Client: The target is an HTH arsR-type domain-containing protein: MKTHTAPQKIDVDAIHKALANPLRREILGWLKNPSEHFSDQDFPLDYGVCAGKFEGRCGLSQSTVSVHLAALQRAGLVTSKRVGQWVFFKRNEAVIQAFIEHLNAEF

The starting minibinder is: ESPREEARRLFREKTRDFFVALLEEAEAGKISEAQLYRKFLRFKNRLTRRVDAAGSDEEAIAIIRQ

The two are predicted to dock like this:
Amino acid sequence: MKTHTAPQKIDVDAIHKALANPLRREILGWLKNPSEHFSDQDFPLDYGVCAGKFEGRCGLSQSTVSVHLAALQRAGLVTSKRVGQWVFFKRNEAVIQAFIEHLNAEF
Amino acid sequence: ESPREEARRLFREKTRDFFVALLEEAEAGKISEAQLYRKFLRFKNRLTRRVDAAGSDEEAIAIIRQ
């Protein structure tokens, strides 16, 4: 059997823990097609979704949403970019793809 | 890809590229965050008006490519 090192390192435990929350799964789903869910954002959605837009969509406080986004980021499932007061979030497609491949290999 | 889908993709790409250029200016201290927002909205709104005035998707594509 040929040993094959995945090009993207992932923390499988952290990913499973992050995905065990239904809101975090919904957040990832929204980020898959951001134009369908965040049409009220003036800035280009291809760059990312501003942290504040999740508050409006979830109906939750900024601090609660921040906890969920931080958990996703710690698991590597999203990335963020900060520009002054704005923080933009995107799906980390490389990590998500590597996790899907991991699942295919394990199950 | 249809001409309408192409116009929408080019519109997104052009506005994203302009936004990134504004971010570079802001990072360099050449403009403030408030100036970045105003410049971006001015650009996007002007492009939108020009595209909305196009008589066809092909004209819209030509406008965006300028």

Consultant: Every structure and binding outcome discussed here comes from computation, not experiment.

Client: The first design is T15V+L41N. Binder Thr15 grazes target Pro44, and binder Leu41 rests against target Asp42. How well does it bind?

Consultant: Probably less well than before, so the starting sequence remains the working design. The prediction gives no reliable binding arrangement. Polar asparagine may replace leucine's packing poorly, but either change could be responsible.

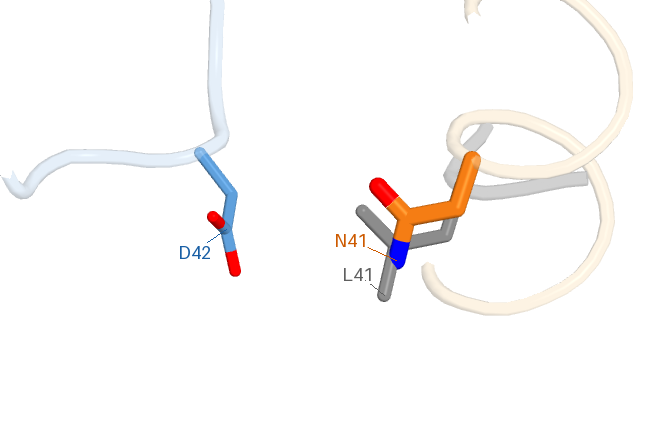
L41N beside target Asp42, with the old side chain gray, the new one orange and the target blue. These views use one predicted model apiece and draw its polar contacts as dashes; the text counts only contacts that most of the models share.

Client: In F19I+E33D, binder Phe19 nestles among target Phe43, Pro44, Tyr47 and Phe88, while binder Glu33 touches target Gly84 and Trp86 and hydrogen-bonds to Gln85. What is the expected outcome?

Consultant: Greatly diminished predicted binding, with the binder's placement uncertain. Isoleucine may fail to fill the ring's aromatic pocket, and aspartate has less reach than glutamate, though their effects aren't separated.

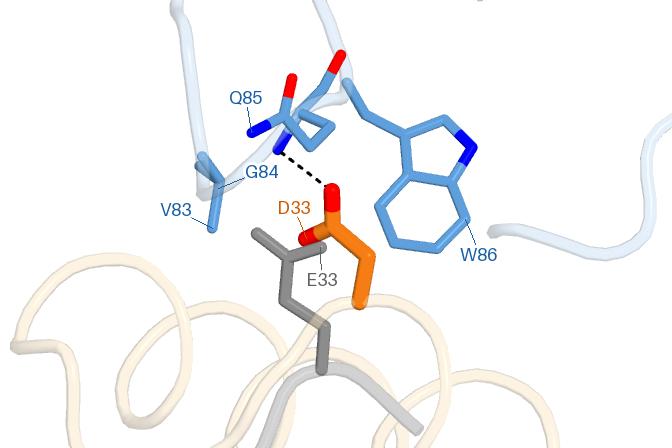
E33D with target Val83, Gly84, Gln85 and Trp86.

Client: Binder Glu27 brushes target Val83, and binder Tyr37 lies against target Asp42 and Phe43, hydrogen-bonding to the former. Does E27W+Y37D strengthen binding?

Consultant: No, predicted binding weakens sharply, and no dependable complex emerges. Aspartate would put a negative charge near target Asp42 while removing the ring's packing. The bulky tryptophan may also contribute.

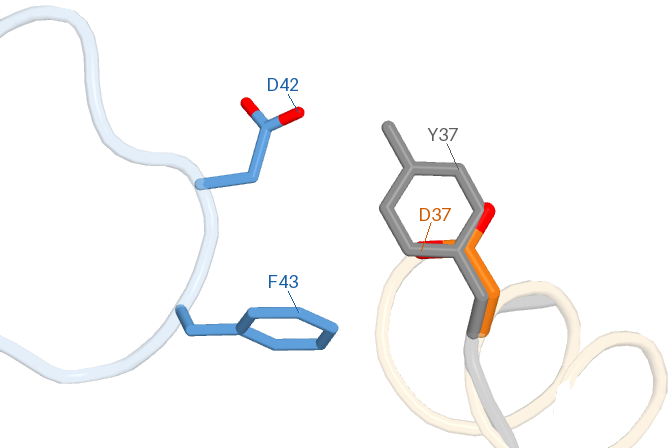
Y37D overlaid on the working design's pose, with target Asp42 and Phe43.

Client: Y37T+K44R replaces that same tyrosine, along with binder Lys44, which hydrogen-bonds to the backbone of target Asp42. Is this a weaker binder?

Consultant: Yes, it is predicted to be weaker, and its contacts are unresolved. Threonine may be too short to reach target Phe43, or arginine's broad tip may suit the backbone bond less well.

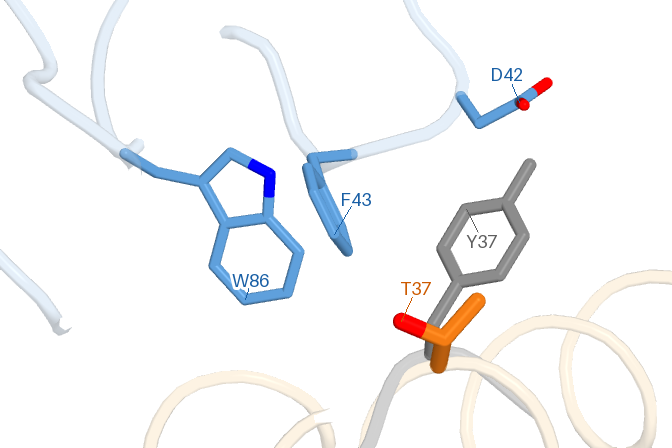
Y37T superimposed on the working design's pose, near target Asp42, Phe43 and Trp86.

Client: Binder Arg12 only skims target Asp46, whereas binder Phe40 presses on target Phe43 and Pro44. Is R12S+F40V neutral?

Consultant: No, it is predicted to be highly detrimental, leaving no trustworthy pose. I suspect valine cannot cover the hydrophobic surface that the ring does, although the loss of arginine isn't tested separately.

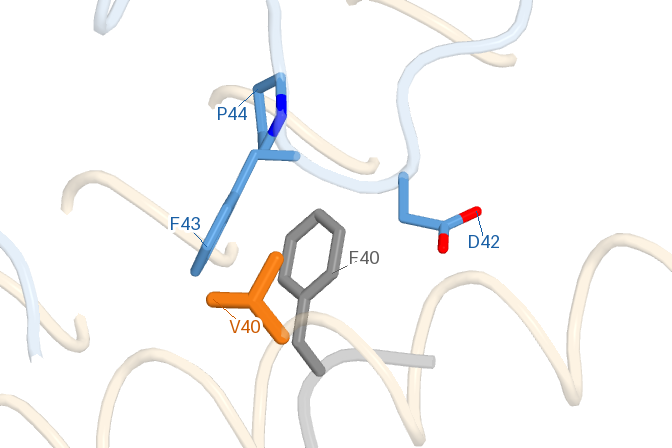
F40V with target Asp42, Phe43 and Pro44.

Client: Should I prioritize E1Q+E33Q? Binder Glu1 sits in a loop without lasting target contact, and Glu33, on the second helix, meets the target's Gly84 to Trp86 stretch.

Consultant: There's no particular reason to, as expected binding is about the same, and neither change is kept. Binder Gln33 still touches target Trp86 but loses the hydrogen bonds to Gln85, suggesting that those bonds and the negative charge are dispensable here.

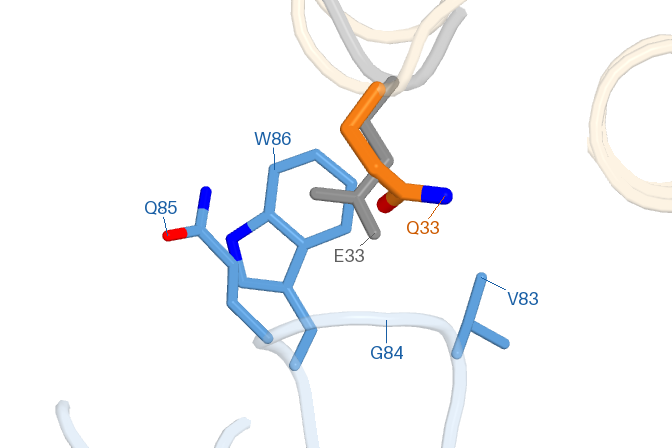
E33Q alongside target Val83 through Trp86.

Client: Binder Leu23, on the first helix, leans on target Tyr47 and Val83. After L23V, how well does the design bind?

Consultant: Probably far better than before, and this becomes the working design. Binder Val23 keeps the contact with target Val83 and gives up Tyr47. This single change earns the credit, but the contacts don't explain the gain. Perhaps a shorter hydrophobic side chain lets the helix settle more comfortably.

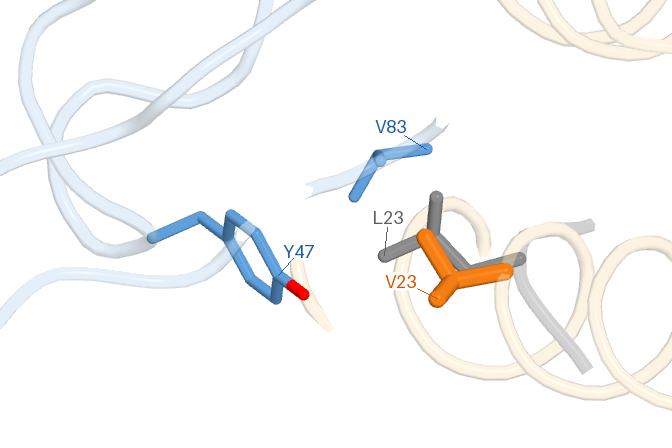
L23V with target Tyr47 and Val83.

Client: On that background comes F19R+E33I. Binder Phe19 occupies the target's aromatic pocket, and Glu33 bonds to the backbone of target Gln85. What should I expect?

Consultant: Probably much diminished binding, with no well-defined complex. Burying charged arginine among hydrophobic rings is likely costly, and isoleucine's side chain cannot make a hydrogen bond.

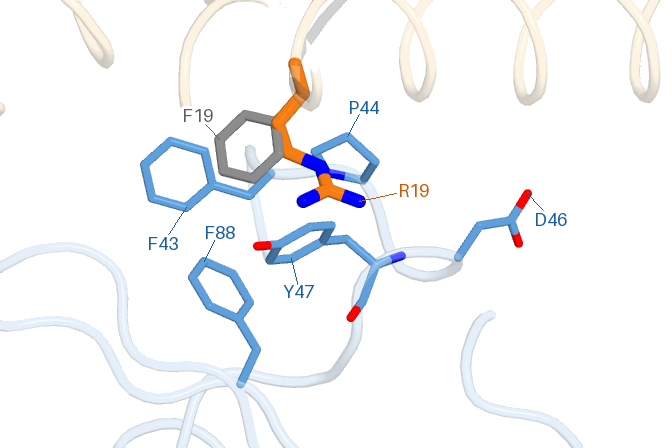
F19R laid over the working design's pose, amid target Phe43, Pro44, Tyr47 and Phe88.

Client: E33L+F40L replaces the same glutamate and the binder ring covering target Phe43 and Pro44. Does it bind more strongly than the working design?

Consultant: No, modelled binding is far weaker, and the new contacts can't be read reliably. Leucine keeps binder position 40 hydrophobic, so a flat aromatic face may matter there, but the change at 33 clouds that inference.

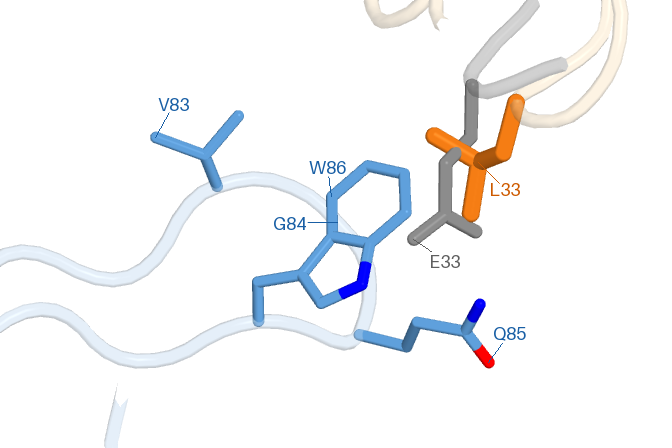
E33L near target Val83, Gly84, Gln85 and Trp86.

Client: With R12Y+E33I, the binder gives up the arginine grazing target Asp46 and the glutamate lying along Gly84, Gln85 and Trp86. Does that weaken it?

Consultant: Yes, in the prediction. Binder Tyr12 finds no steady partner, while Ile33 contacts target Val83, Gly84 and Trp86 without the backbone bond. Binder Arg16 gains a salt bridge to target Asp46, but binder Tyr37 loses its hydrogen bond to target Asp42. The lost bonds may outweigh the gains. Since this drop is milder than with F19R+E33I, arginine at 19 probably does harm of its own.

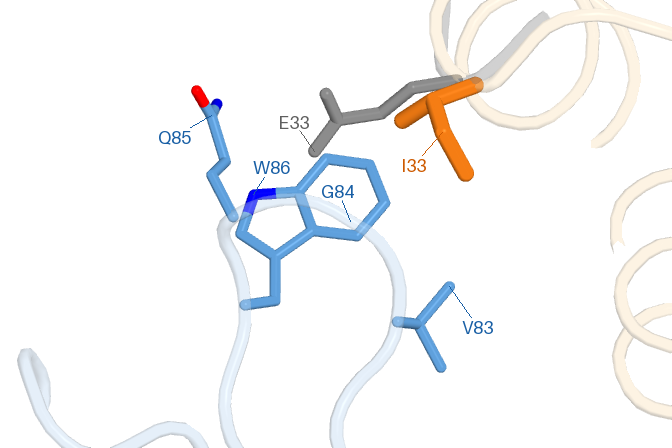
E33I beside target Val83 through Trp86.

Client: Is E33Q+Y37K neutral? Binder Glu33 bonds to target Gln85's backbone, and binder Tyr37 bonds to target Asp42 while touching Phe43 and Trp86.

Consultant: No, it is predicted to be beneficial, and both changes join the working design. Binder Gln33 hydrogen-bonds to the backbones of target Val83 and Gln85 and rests on Gly84 and Trp86. Binder Lys37 retains the packing on target Phe43 and Trp86 without the Asp42 bond. Its long chain may substitute for the ring, and its charge may suit the acidic neighborhood. Glutamine can both donate and accept hydrogen bonds, though it brings no gain in E1Q+E33Q, so credit stays with the pair.

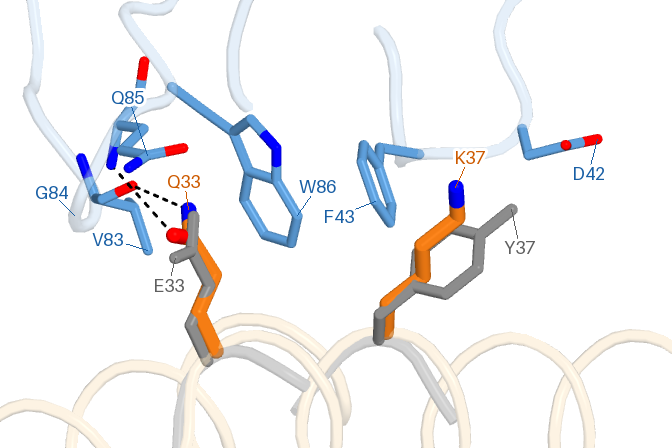
E33Q+Y37K with target Asp42, Phe43 and Val83 through Trp86.

Client: Binder Leu36 sits against target Trp86, and binder Phe40 against target Phe43 and Pro44. Should L36H+F40N be a priority?

Consultant: No, deprioritize it, because predicted binding falls steeply and no convincing pose is found. Both changes put polar groups against hydrophobic target surface, which probably offers little in return for the water they must shed.

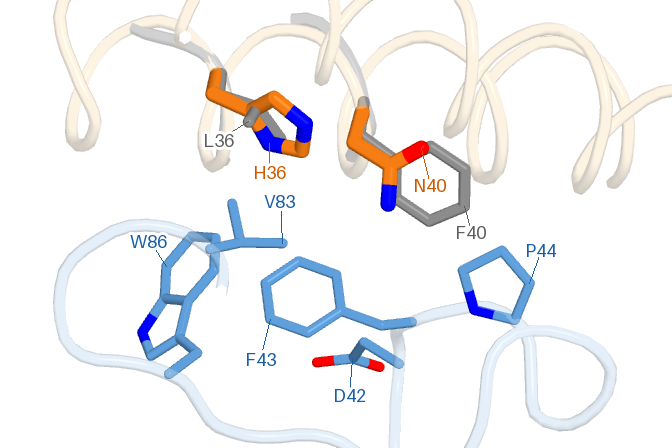
L36H+F40N overlaid on the working design's pose, with target Phe43, Pro44 and Trp86.

Client: F19Y+K44W alters the binder's ring in the aromatic pocket and its lysine bonded to target Asp42's backbone. How well does that bind?

Consultant: Probably far less well, with the arrangement left in doubt. The pocket may not accommodate even an added hydroxyl, or rigid tryptophan may be unable to reproduce lysine's bond.

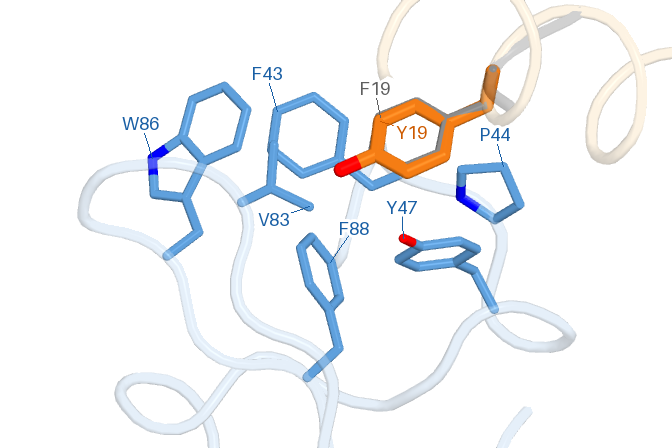
F19Y placed on the working design's pose, among target Phe43, Pro44, Tyr47 and Phe88.

Client: Binder Arg16 lies across target Pro44 and Asp46, and binder Gln33 bonds to the backbones of target Val83 and Gln85. What is expected of R16Y+Q33D?

Consultant: Probably improved binding, and both changes carry forward. Binder Tyr16 keeps arginine's partners and adds target Tyr47. Binder Asp33 touches target Gly84 and Trp86 and retains the Gln85 backbone bond, while binder Leu36 shifts from target Trp86 to Phe43. Extra aromatic packing is a plausible cause, though not isolated. Aspartate's acceptability here also casts suspicion on isoleucine in F19I+E33D.

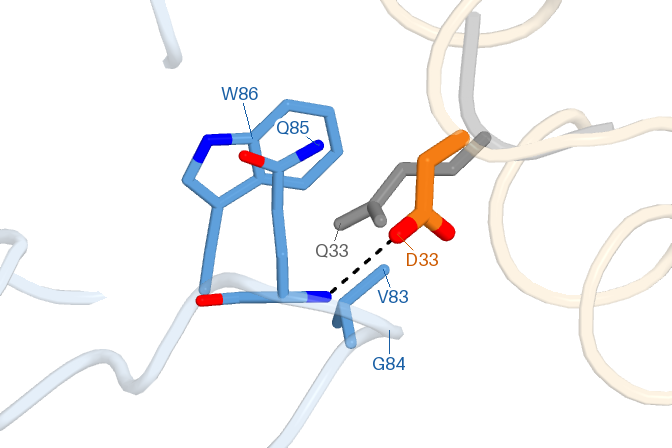
Q33D with target Val83, Gly84, Gln85 and Trp86.

Client: Binder Thr15 makes only glancing contact with target Pro44. Does T15S bring stronger binding?

Consultant: No, predicted binding roughly matches the working design, which keeps threonine. Serine makes the same faint contact, so threonine's methyl group seems to add little.

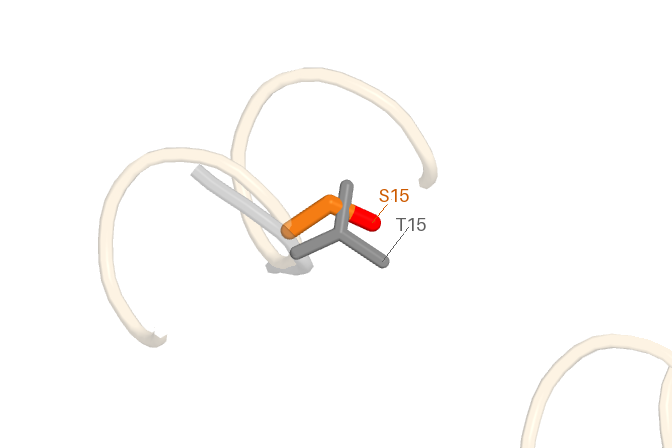
T15S, with no target residue near enough to be drawn.

Client: Does R12S+L36I make a weaker binder? Binder Arg12 still skims target Asp46, and binder Leu36 now rests on target Phe43.

Consultant: Yes, it is expected to be weaker. Binder Ser12 has no lasting contact, and Ile36 meets target Trp86 instead of Phe43. Branching nearer the backbone may redirect the packing, although removing a positive charge near target Asp46 could also matter.

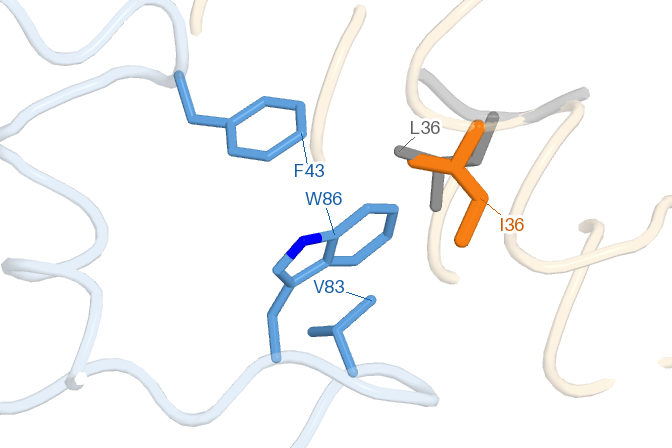
L36I with target Phe43, Val83 and Trp86.

Client: Binder Tyr16 spans target Pro44, Asp46 and Tyr47, and binder Leu41 touches target Asp42. Is Y16I+L41D neutral?

Consultant: No, it is predicted to be detrimental. Binder Ile16 keeps the same partners, but Asp41 brings a negative charge close to target Asp42. Repulsion, perhaps along with the lost ring, seems to outweigh a new salt bridge between binder Arg12 and target Asp46.

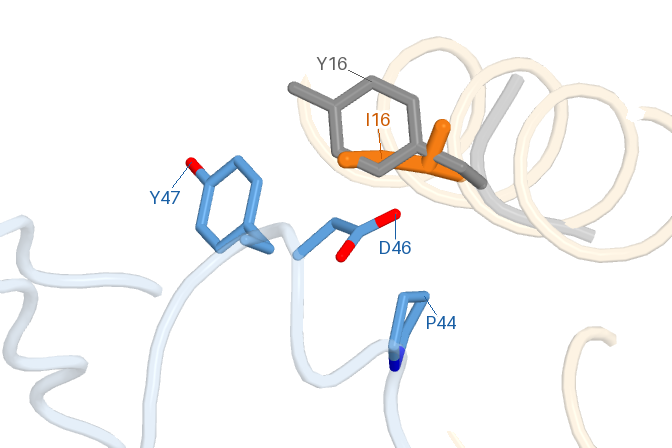
Y16I beside target Pro44, Asp46 and Tyr47.

Client: Binder Val23 contacts target Val83, while binder Asp33 touches target Gly84 and Trp86 and bonds to Gln85's backbone. Should I prioritize V23F+D33L?

Consultant: No, computed binding falls a long way. Binder Phe23 still meets target Val83, and binder Leu33 touches target Val83, Gly84 and Trp86 without the hydrogen bond. Binder Phe19 loses target Phe88, and binder Lys37 loses target Trp86. The added bulk may prop the surfaces apart.

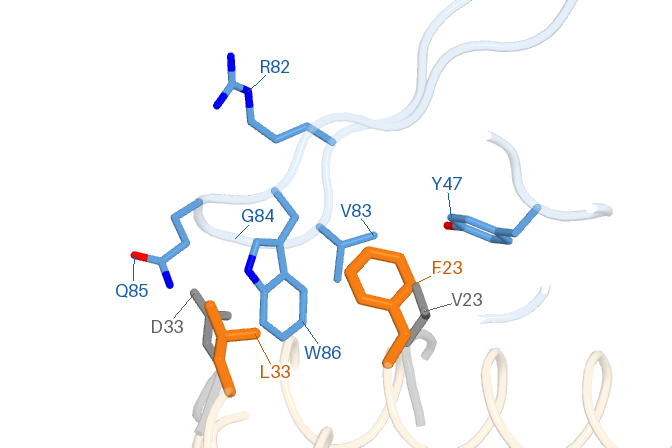
V23F+D33L with target Tyr47 and Arg82 through Trp86.

Client: Which design comes out best overall?

Consultant: The one carrying R16Y+L23V+E33D+Y37K relative to the start. It is predicted to bind far better, with a confidently modelled interface: ESPREEARRLFREKTYDFFVALVEEAEAGKISDAQLKRKFLRFKNRLTRRVDAAGSDEEAIAIIRQ

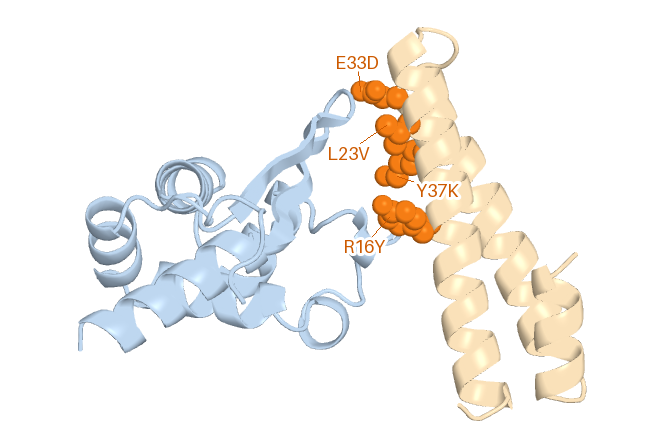
The whole final complex, with the target pale blue, the binder pale orange and side chains that differ from the start as orange spheres.

Client: What does this target want from a binder?

Consultant: The predictions favor hydrophobic cover over target Phe43, Pro44, Tyr47 and Phe88, built around binder Phe19 and Phe40 and supported by Tyr16, Val20 and Leu36. Facing target Val83, they favor a small hydrophobic residue at binder position 23. Valine there is the only gain traced to a single change, so the other preferences are less certain.

Around that core, they favor a polar residue at binder position 33 that can reach the target's Gln85 backbone, and a long side chain such as lysine at 37 to lie along target Phe43 and Trp86. Binder Leu41 and Lys44 stay beside target Asp42, while binder position 15 accepts threonine or serine.

They argue against replacing either core phenylalanine, adding bulk at binder position 23, making 33 hydrophobic, or placing acidic residues at 37 or 41 near target Asp42.